# Shaping a minibinder against a VapC toxin

How does a small protein grip a surface where oily side chains lie among arginines and exposed backbone? It has to cover the nonpolar parts while leaving the polar groups either partnered or in water. This is the problem posed by a site on our target, a bacterial VapC family toxin from a type II toxin-antitoxin system. All the structures and outcomes here are model predictions, and none comes from an experiment.

The target sequence is: MEKVIIDTDLYIDWINGGGHEDFLIQRPFLRYMSAVVLMELRAGASRQADRALVQRLYDTFARTGRLLNPSPSVFWEAGRVLLLLQRSFHYELKKRFPIINDVLIALTCREIGATLISRNVKDFKTIQRLVPFRLIAIE

The starting binder, 74 residues long, is: MKFKETEAEKKVKEIAEKGYKYINEKSEEAFEEWKKIVSKFDKEELLMLLDPYILQPGPAERLLKVIEELLKEK

Backbone model:
Amino acid sequence: MEKVIIDTDLYIDWINGGGHEDFLIQRPFLRYMSAVVLMELRAGASRQADRALVQRLYDTFARTGRLLNPSPSVFWEAGRVLLLLQRSFHYELKKRFPIINDVLIALTCREIGATLISRNVKDFKTIQRLVPFRLIAIE
Amino acid sequence: MKFKETEAEKKVKEIAEKGYKYINEKSEEAFEEWKKIVSKFDKEELLMLLDPYILQPGPAERLLKVIEELLKEK
Repeated sequence: MEKVIIDTDLYIDWINGGGHEDFLIQRPFLRYMSAVVLMELRAGASRQADRALVQRLYDTFARTGRLLNPSPSVFWEAGRVLLLLQRSFHYELKKRFPIINDVLIALTCREIGATLISRNVKDFKTIQRLVPFRLIAIE
Repeated sequence: MKFKETEAEKKVKEIAEKGYKYINEKSEEAFEEWKKIVSKFDKEELLMLLDPYILQPGPAERLLKVIEELLKEK
């Protein structure tokens, strides 16, 4: 069975006007949720309807045992990946703070054997050069 | 990347169409047919079916409630 984590950007697109029905609605993936994704969604949920949807996501994934925190190993490896992103790809973490979240999400996918689905092709492809994980990039 | 479609995925896709018929048409017959089949699903099949309904407030609430109750039994 194919395990999937959906990135923040697809959920945001759905919230703001729909879209990505093939990945969010129609395909029968076994979905896991990253706590990092939920944190980002909650932080951006300015409208009551959006907050209600994010709450439903949290409650359902937590109750069914499919809500994942980054493990200590994921955090430890994230430090290495972030160092290499700075040295080899010239990322400036002070200006690119969201890249930290992307690394944590990708490494969580790697740890559980899930495929990440995201529109952030550039950043995740760059991370893929440093650590293997499965990605479906939507351009 | 190709996803191999399992027996469970094929089963879930077939039943999802009946659920969407209820969502779109409000057919009580479609709901009862859907419920009868879904009541026999295992935990993973229920989880695969569940998440799309979370994202579809209103019309899907009745379907979501059935799945959540079934998951408590697993």

At the outset, the binder's first helix lies against target I25 and P28. Its third helix runs past target R31, T60, T64 and R66, and the following loop reaches target W14. Each round mutates the best design so far, which we call the reference.

## Round 1

What happens with P52L, in the binder's third helix? Predicted binding is far stronger. The proline rests against target I25 and R31, whereas the leucine keeps I25 and trades R31 for Q26 and P28. Binder L55 and P57 also gain target L57 and L53 respectively, while binder L47 and M48 leave target L30. Leucine probably helps through its longer nonpolar reach, and removing proline may also relax the helix. This design becomes the reference.

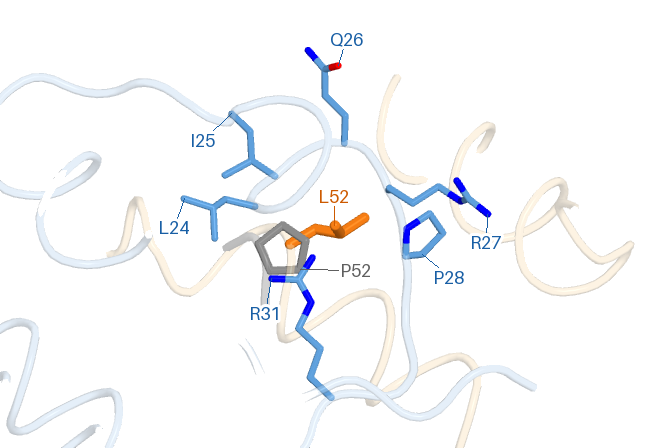
P52L, with the old side chain in gray, the new one in orange and target residues, including I25, Q26, P28 and R31, in blue. In every panel, a dashed line is a polar contact in that particular model; the text goes by what most predictions agree on, which may be fewer bonds.

## Round 2

How does the binder respond to E9P/D51S/E68S, which replaces an acid in each of three helices? It becomes a far poorer predicted binder. In the reference, E9, D51 and E68 form salt bridges with target R27, R66 and R63 respectively. The mutant cannot be placed reliably on the target. Lost charge pairing is a plausible cause, as is a proline disturbing the first helix, and we cannot separate the two.

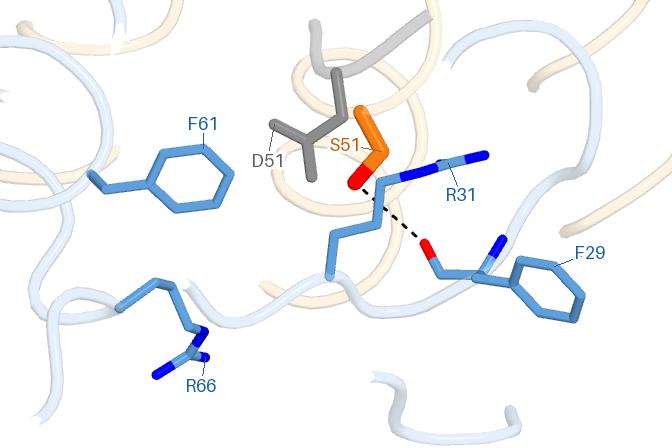
D51S beside target F29, R31, F61 and R66.

## Round 3

What about two arginines in the first helix, K13R/Y20R? Predicted binding is about the same, so the reference stays. Binder position 13 lies on target P28 either way. At position 20, arginine keeps the tyrosine's hydrogen bond to the backbone of target I25 but gives up its packing there, which suggests that the ring is dispensable in this setting.

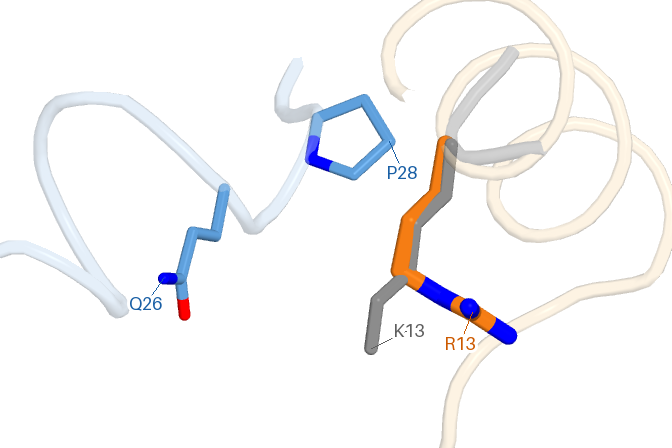
K13R near target Q26 and P28.

## Round 4

And what does K13R do alone? The design is essentially level by the score and is not kept. Lysine and arginine both offer a long aliphatic stem to target P28, which may make them interchangeable. New contacts from binder M1 to target I136 and from binder M48 to target F29 bring no evident benefit.

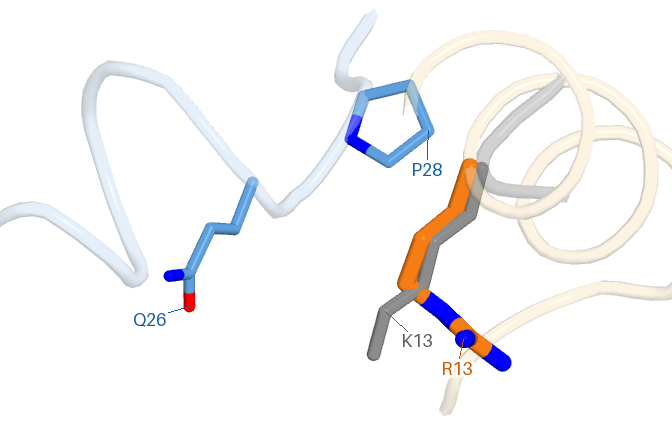
K13R with target Q26 and P28 alongside.

## Round 5

Suppose we put adjacent tryptophans in the third helix, with D51W/L52W: what follows? The pair is predicted to diminish binding greatly. In the reference, D51 lies against target R31 and pairs with R66, while binder L52 covers target I25, Q26 and P28. No trustworthy arrangement emerges for the mutant. The large rings may crowd the interface, and the charge facing R66 is gone as well.

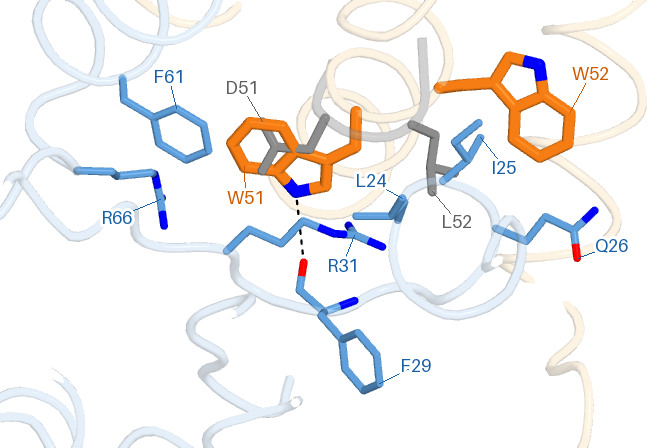
D51W/L52W among target residues including I25, Q26, R31, F61 and R66.

## Round 6

What does a positive charge on the same helix, L50K, do? Predicted binding is far weaker. The leucine sits against target T60, and with lysine the binder's placement becomes uncertain. This single mutation shows that a modest-looking contact can mark a sensitive position. Lysine may sacrifice nonpolar packing, or bring a like charge too near target R66.

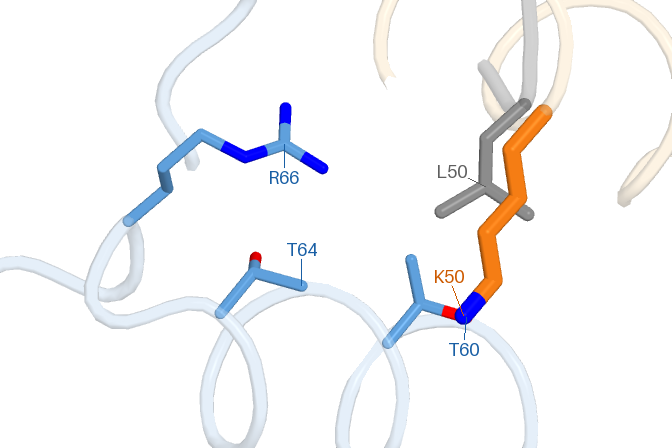
L50K facing target T60, T64 and R66.

## Round 7

How does K13Y/L55I fare, changing the first helix and the loop after the third? It is far inferior by the score. Binder K13 touches only target P28, but L55 nestles among target Y11, W14, L24, I25, L53 and L57, and its backbone hydrogen-bonds to W14. The mutant has no dependable bound structure. Isoleucine branches closer to the backbone and may fit this pocket badly, although the tyrosine could also contribute.

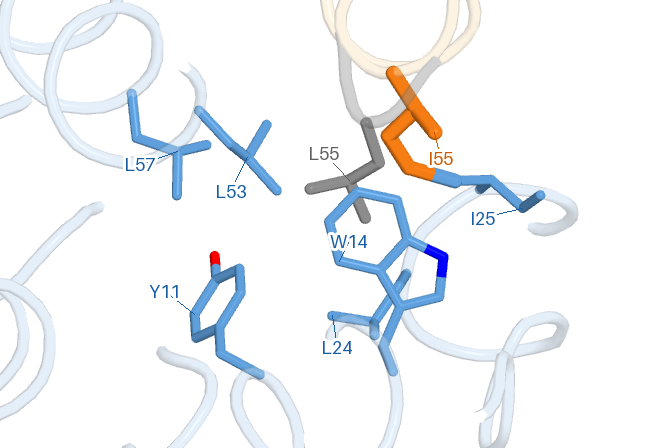
L55I among target Y11, W14, L24, I25, L53 and L57.

## Round 8

What if that loop takes a proline, L55P? The result is a much poorer predicted binder. The leucine's well-defined seat near target W14 gives way to a complex too uncertain to read. Proline is shorter, restricts the backbone and lacks an amide hydrogen. Together with the previous round, this suggests that the pocket needs a particular shape as well as nonpolar character.

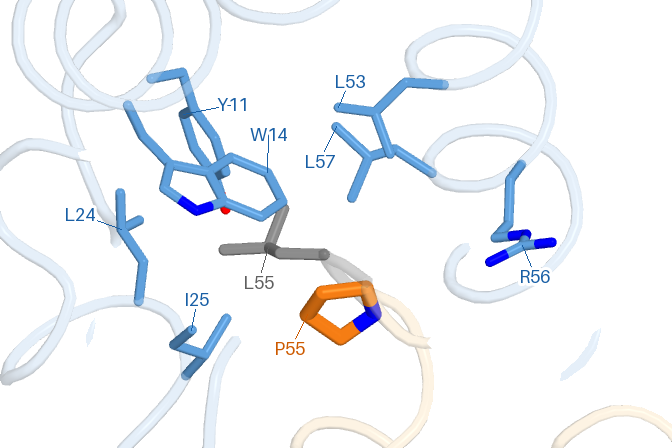
L55P with target residues including Y11, W14, L24, I25 and L57.

## Round 9

What comes of F3K/E9Q/K13R, in the binder's opening loop and first helix? The combination is predicted to boost binding and becomes the reference. Binder F3 lies against target E2, R27, F29, T115 and I136, with a backbone hydrogen bond to R27, yet its lysine replacement makes no lasting contact. Binder Q9 gives up the salt bridge to target R27, keeps P28, and adds contact with target M1 and a hydrogen bond to the P28 backbone. Binder R13 stays on P28.

The new hydrogen bond may help offset the losses. K13R alone is neutral, which points toward the other two mutations, but neither is isolated.

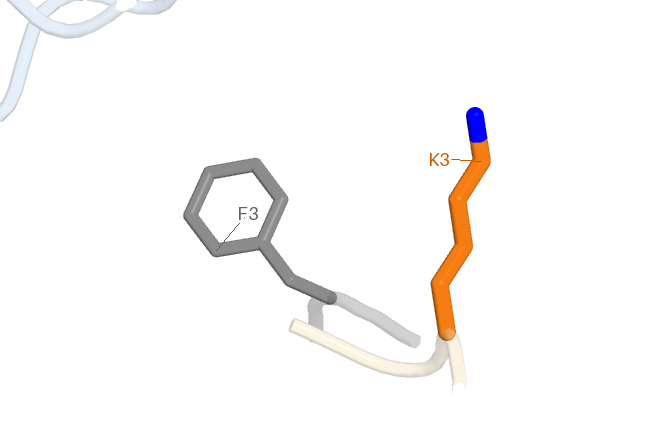
F3K, with the old binder laid onto the new pose and no target residue close enough to draw.

## Round 10

Does it matter if the fourth helix swaps an acid for an amide, E68Q? Predicted binding hardly moves, and the reference stands. In this reference the glutamate only grazes target R56, and the glutamine merely brushes target T60 and R63. With so little engagement, there is presumably little to gain or lose.

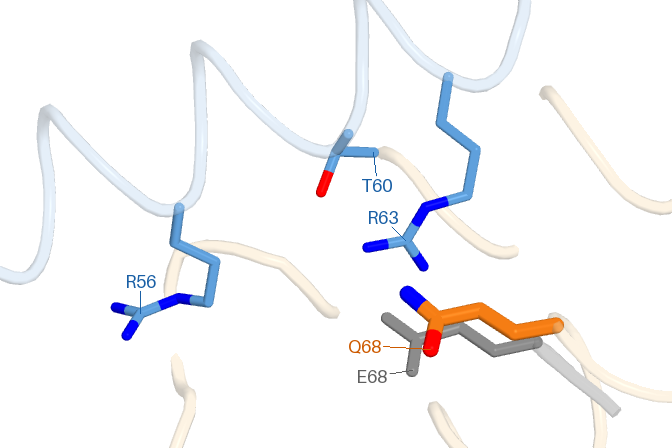
E68Q near target R56, T60 and R63.

## Round 11

Where does D51W/L52Q/Q56F take us, across the third helix and the next loop? It gives far weaker predicted binding. In the reference, D51 engages target R31 and R66, L52 spans target I25 through P28, and Q56 leans on target W14. The mutant's contacts cannot be assigned with confidence. Every design that replaces D51 has fared badly, which hints that its salt bridge matters, but each carries other mutations too.

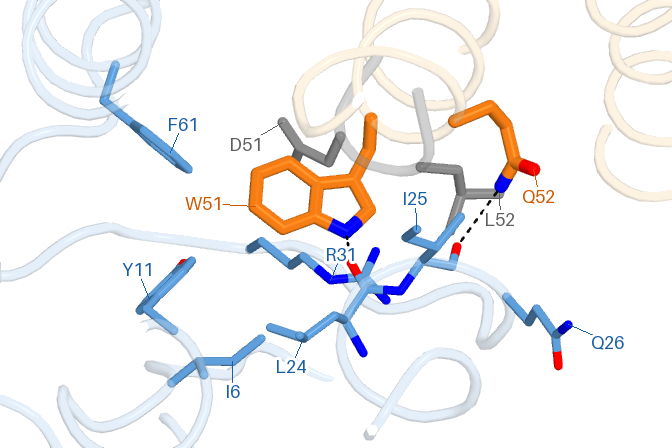
D51W/L52Q with target residues including L24, I25, Q26, R31 and F61.

## Round 12

What should we expect from Y20R/P57G, in the first helix and the loop after the third? This design is inferior by the score. Binder position 20 loses its hydrogen bond to target I25, and position 57 loses target L53 and R56. Binder L55 also slips from target Y11 and L24 and loses its hydrogen bond to W14, while the third helix picks up target L30. A flexible glycine may loosen the loop that presents L55, though Y20R, tolerated earlier, could share the blame.

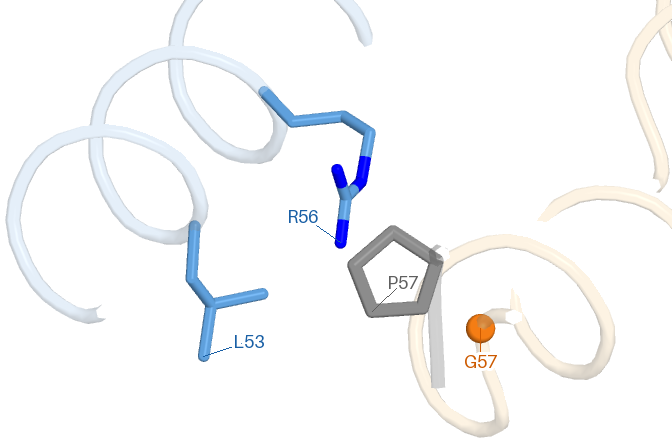
P57G beside target L53 and R56.

## Round 13

How does the third helix take a change of branching, L47I? It yields an about equally good predicted binder, so we keep the reference. Both isomers rest against target T64 and R66, and binder E44 gains target M1. This spot appears to accept either shape at this size.

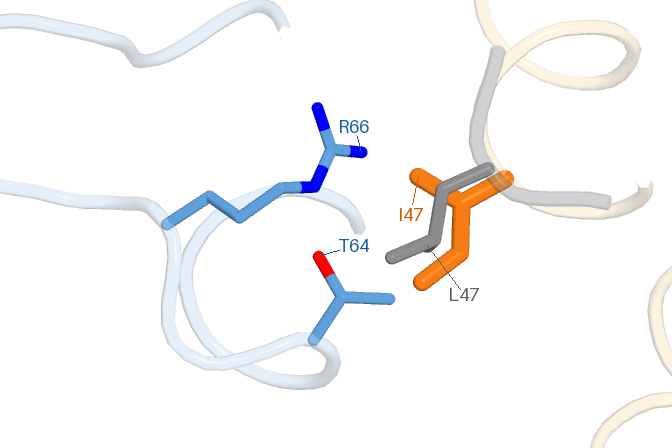
L47I against target T64 and R66.

## Round 14

What is the effect of K2L/A16G, in the opening loop and first helix? The design is superior by the score and becomes the reference. Binder K2 has no stable partner, whereas leucine settles against target F23, R27, F29 and I136. Binder K3 now touches target E2 and hydrogen-bonds to it through its own backbone, and binder E5 pairs with target R27. Meanwhile, binder L52 loses target P28 and binder P57 loses target R56.

Leucine plausibly anchors the loop on a largely nonpolar patch. Position 16 makes no steady contact before or after, but an indirect effect of glycine remains possible.

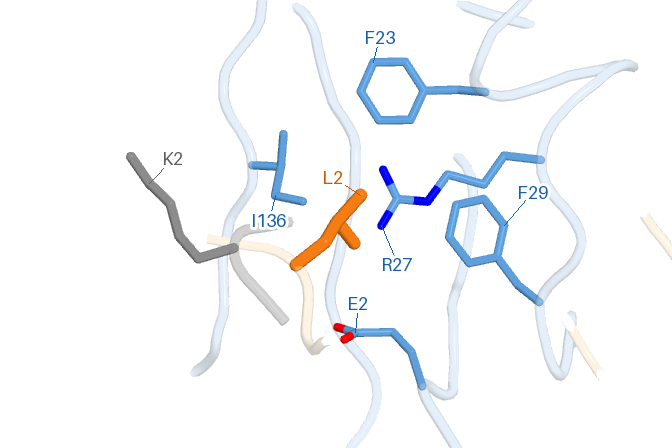
K2L with target E2, F23, R27, F29 and I136, the old binder laid onto the new pose.

## Round 15

What does an aromatic ring in the third helix, L47F, bring? It is predicted to diminish binding. Phenylalanine touches target T64 and R66 just as leucine does, so the local contacts do not explain the result. Elsewhere, binder E68 loses a salt bridge that it makes with target R56 in the current reference. Since isoleucine is tolerated, the extra bulk may be shifting the binder.

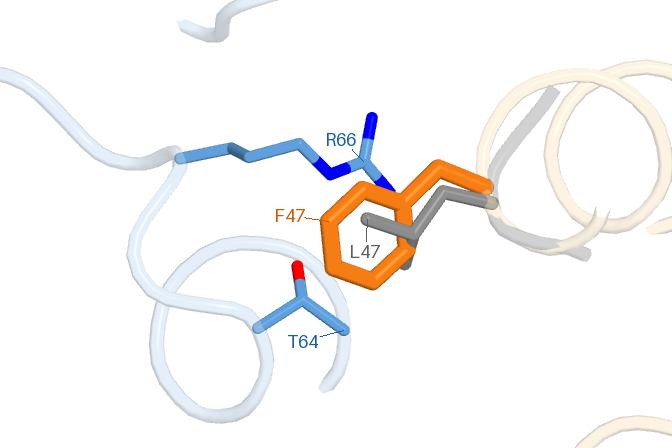
L47F against target T64 and R66.

## Round 16

How do two conservative swaps in the opening loop and first helix, L2M/V12I, play out? Predicted binding is weaker. Methionine keeps target F23 but loses R27, F29 and I136, and the links from binder K3 to target E2 and from binder E5 to target R27 disappear. Binder position 12 stays on target P28. The losses suggest that methionine anchors the loop less well, although V12I cannot be cleared.

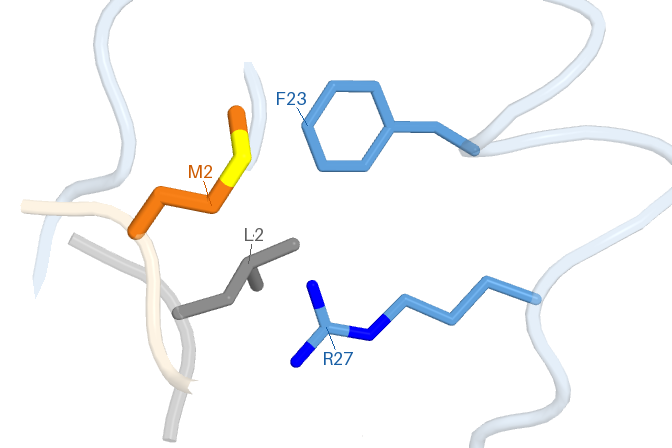
L2M near target F23 and R27, the old binder laid onto the new pose.

## What does this target want from a binder?

The best design is the reference from round 14. It carries K2L/F3K/E9Q/K13R/A16G/P52L and is a far better predicted binder than the start, with a confidently modelled interface.

Its sequence is: MLKKETEAQKKVREIGEKGYKYINEKSEEAFEEWKKIVSKFDKEELLMLLDLYILQPGPAERLLKVIEELLKEK

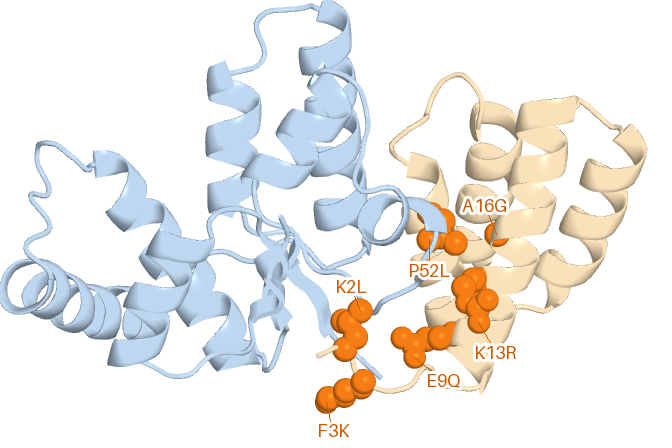
The final complex, with the target in pale blue, the binder in pale orange and side chains that differ from the start as orange spheres.

The predictions favor well-fitted leucines on the target's nonpolar surfaces. Binder L55 fills the pocket around target Y11 and W14, L52 covers target I25 and Q26, and L50 meets target T60. Single mutations support each of these. Binder L2, on the patch around target F23 and F29, has support only from paired mutations.

Around them, the favored design places an acid at binder position 51 opposite target R66, and hydrogen-bond donors at positions 9 and 20 against the backbone of target P28 and I25. Binder position 13 accepts lysine or arginine, 47 accepts leucine or isoleucine, and 68 tolerates glutamine in the setting tested.

The predictions disfavor lysine at binder position 50, proline at 55 and phenylalanine at 47. With less certainty, because the mutations come in groups, they also argue against replacing D51, putting tryptophan or glutamine at 52, and using isoleucine at 55, glycine at 57 or methionine at 2.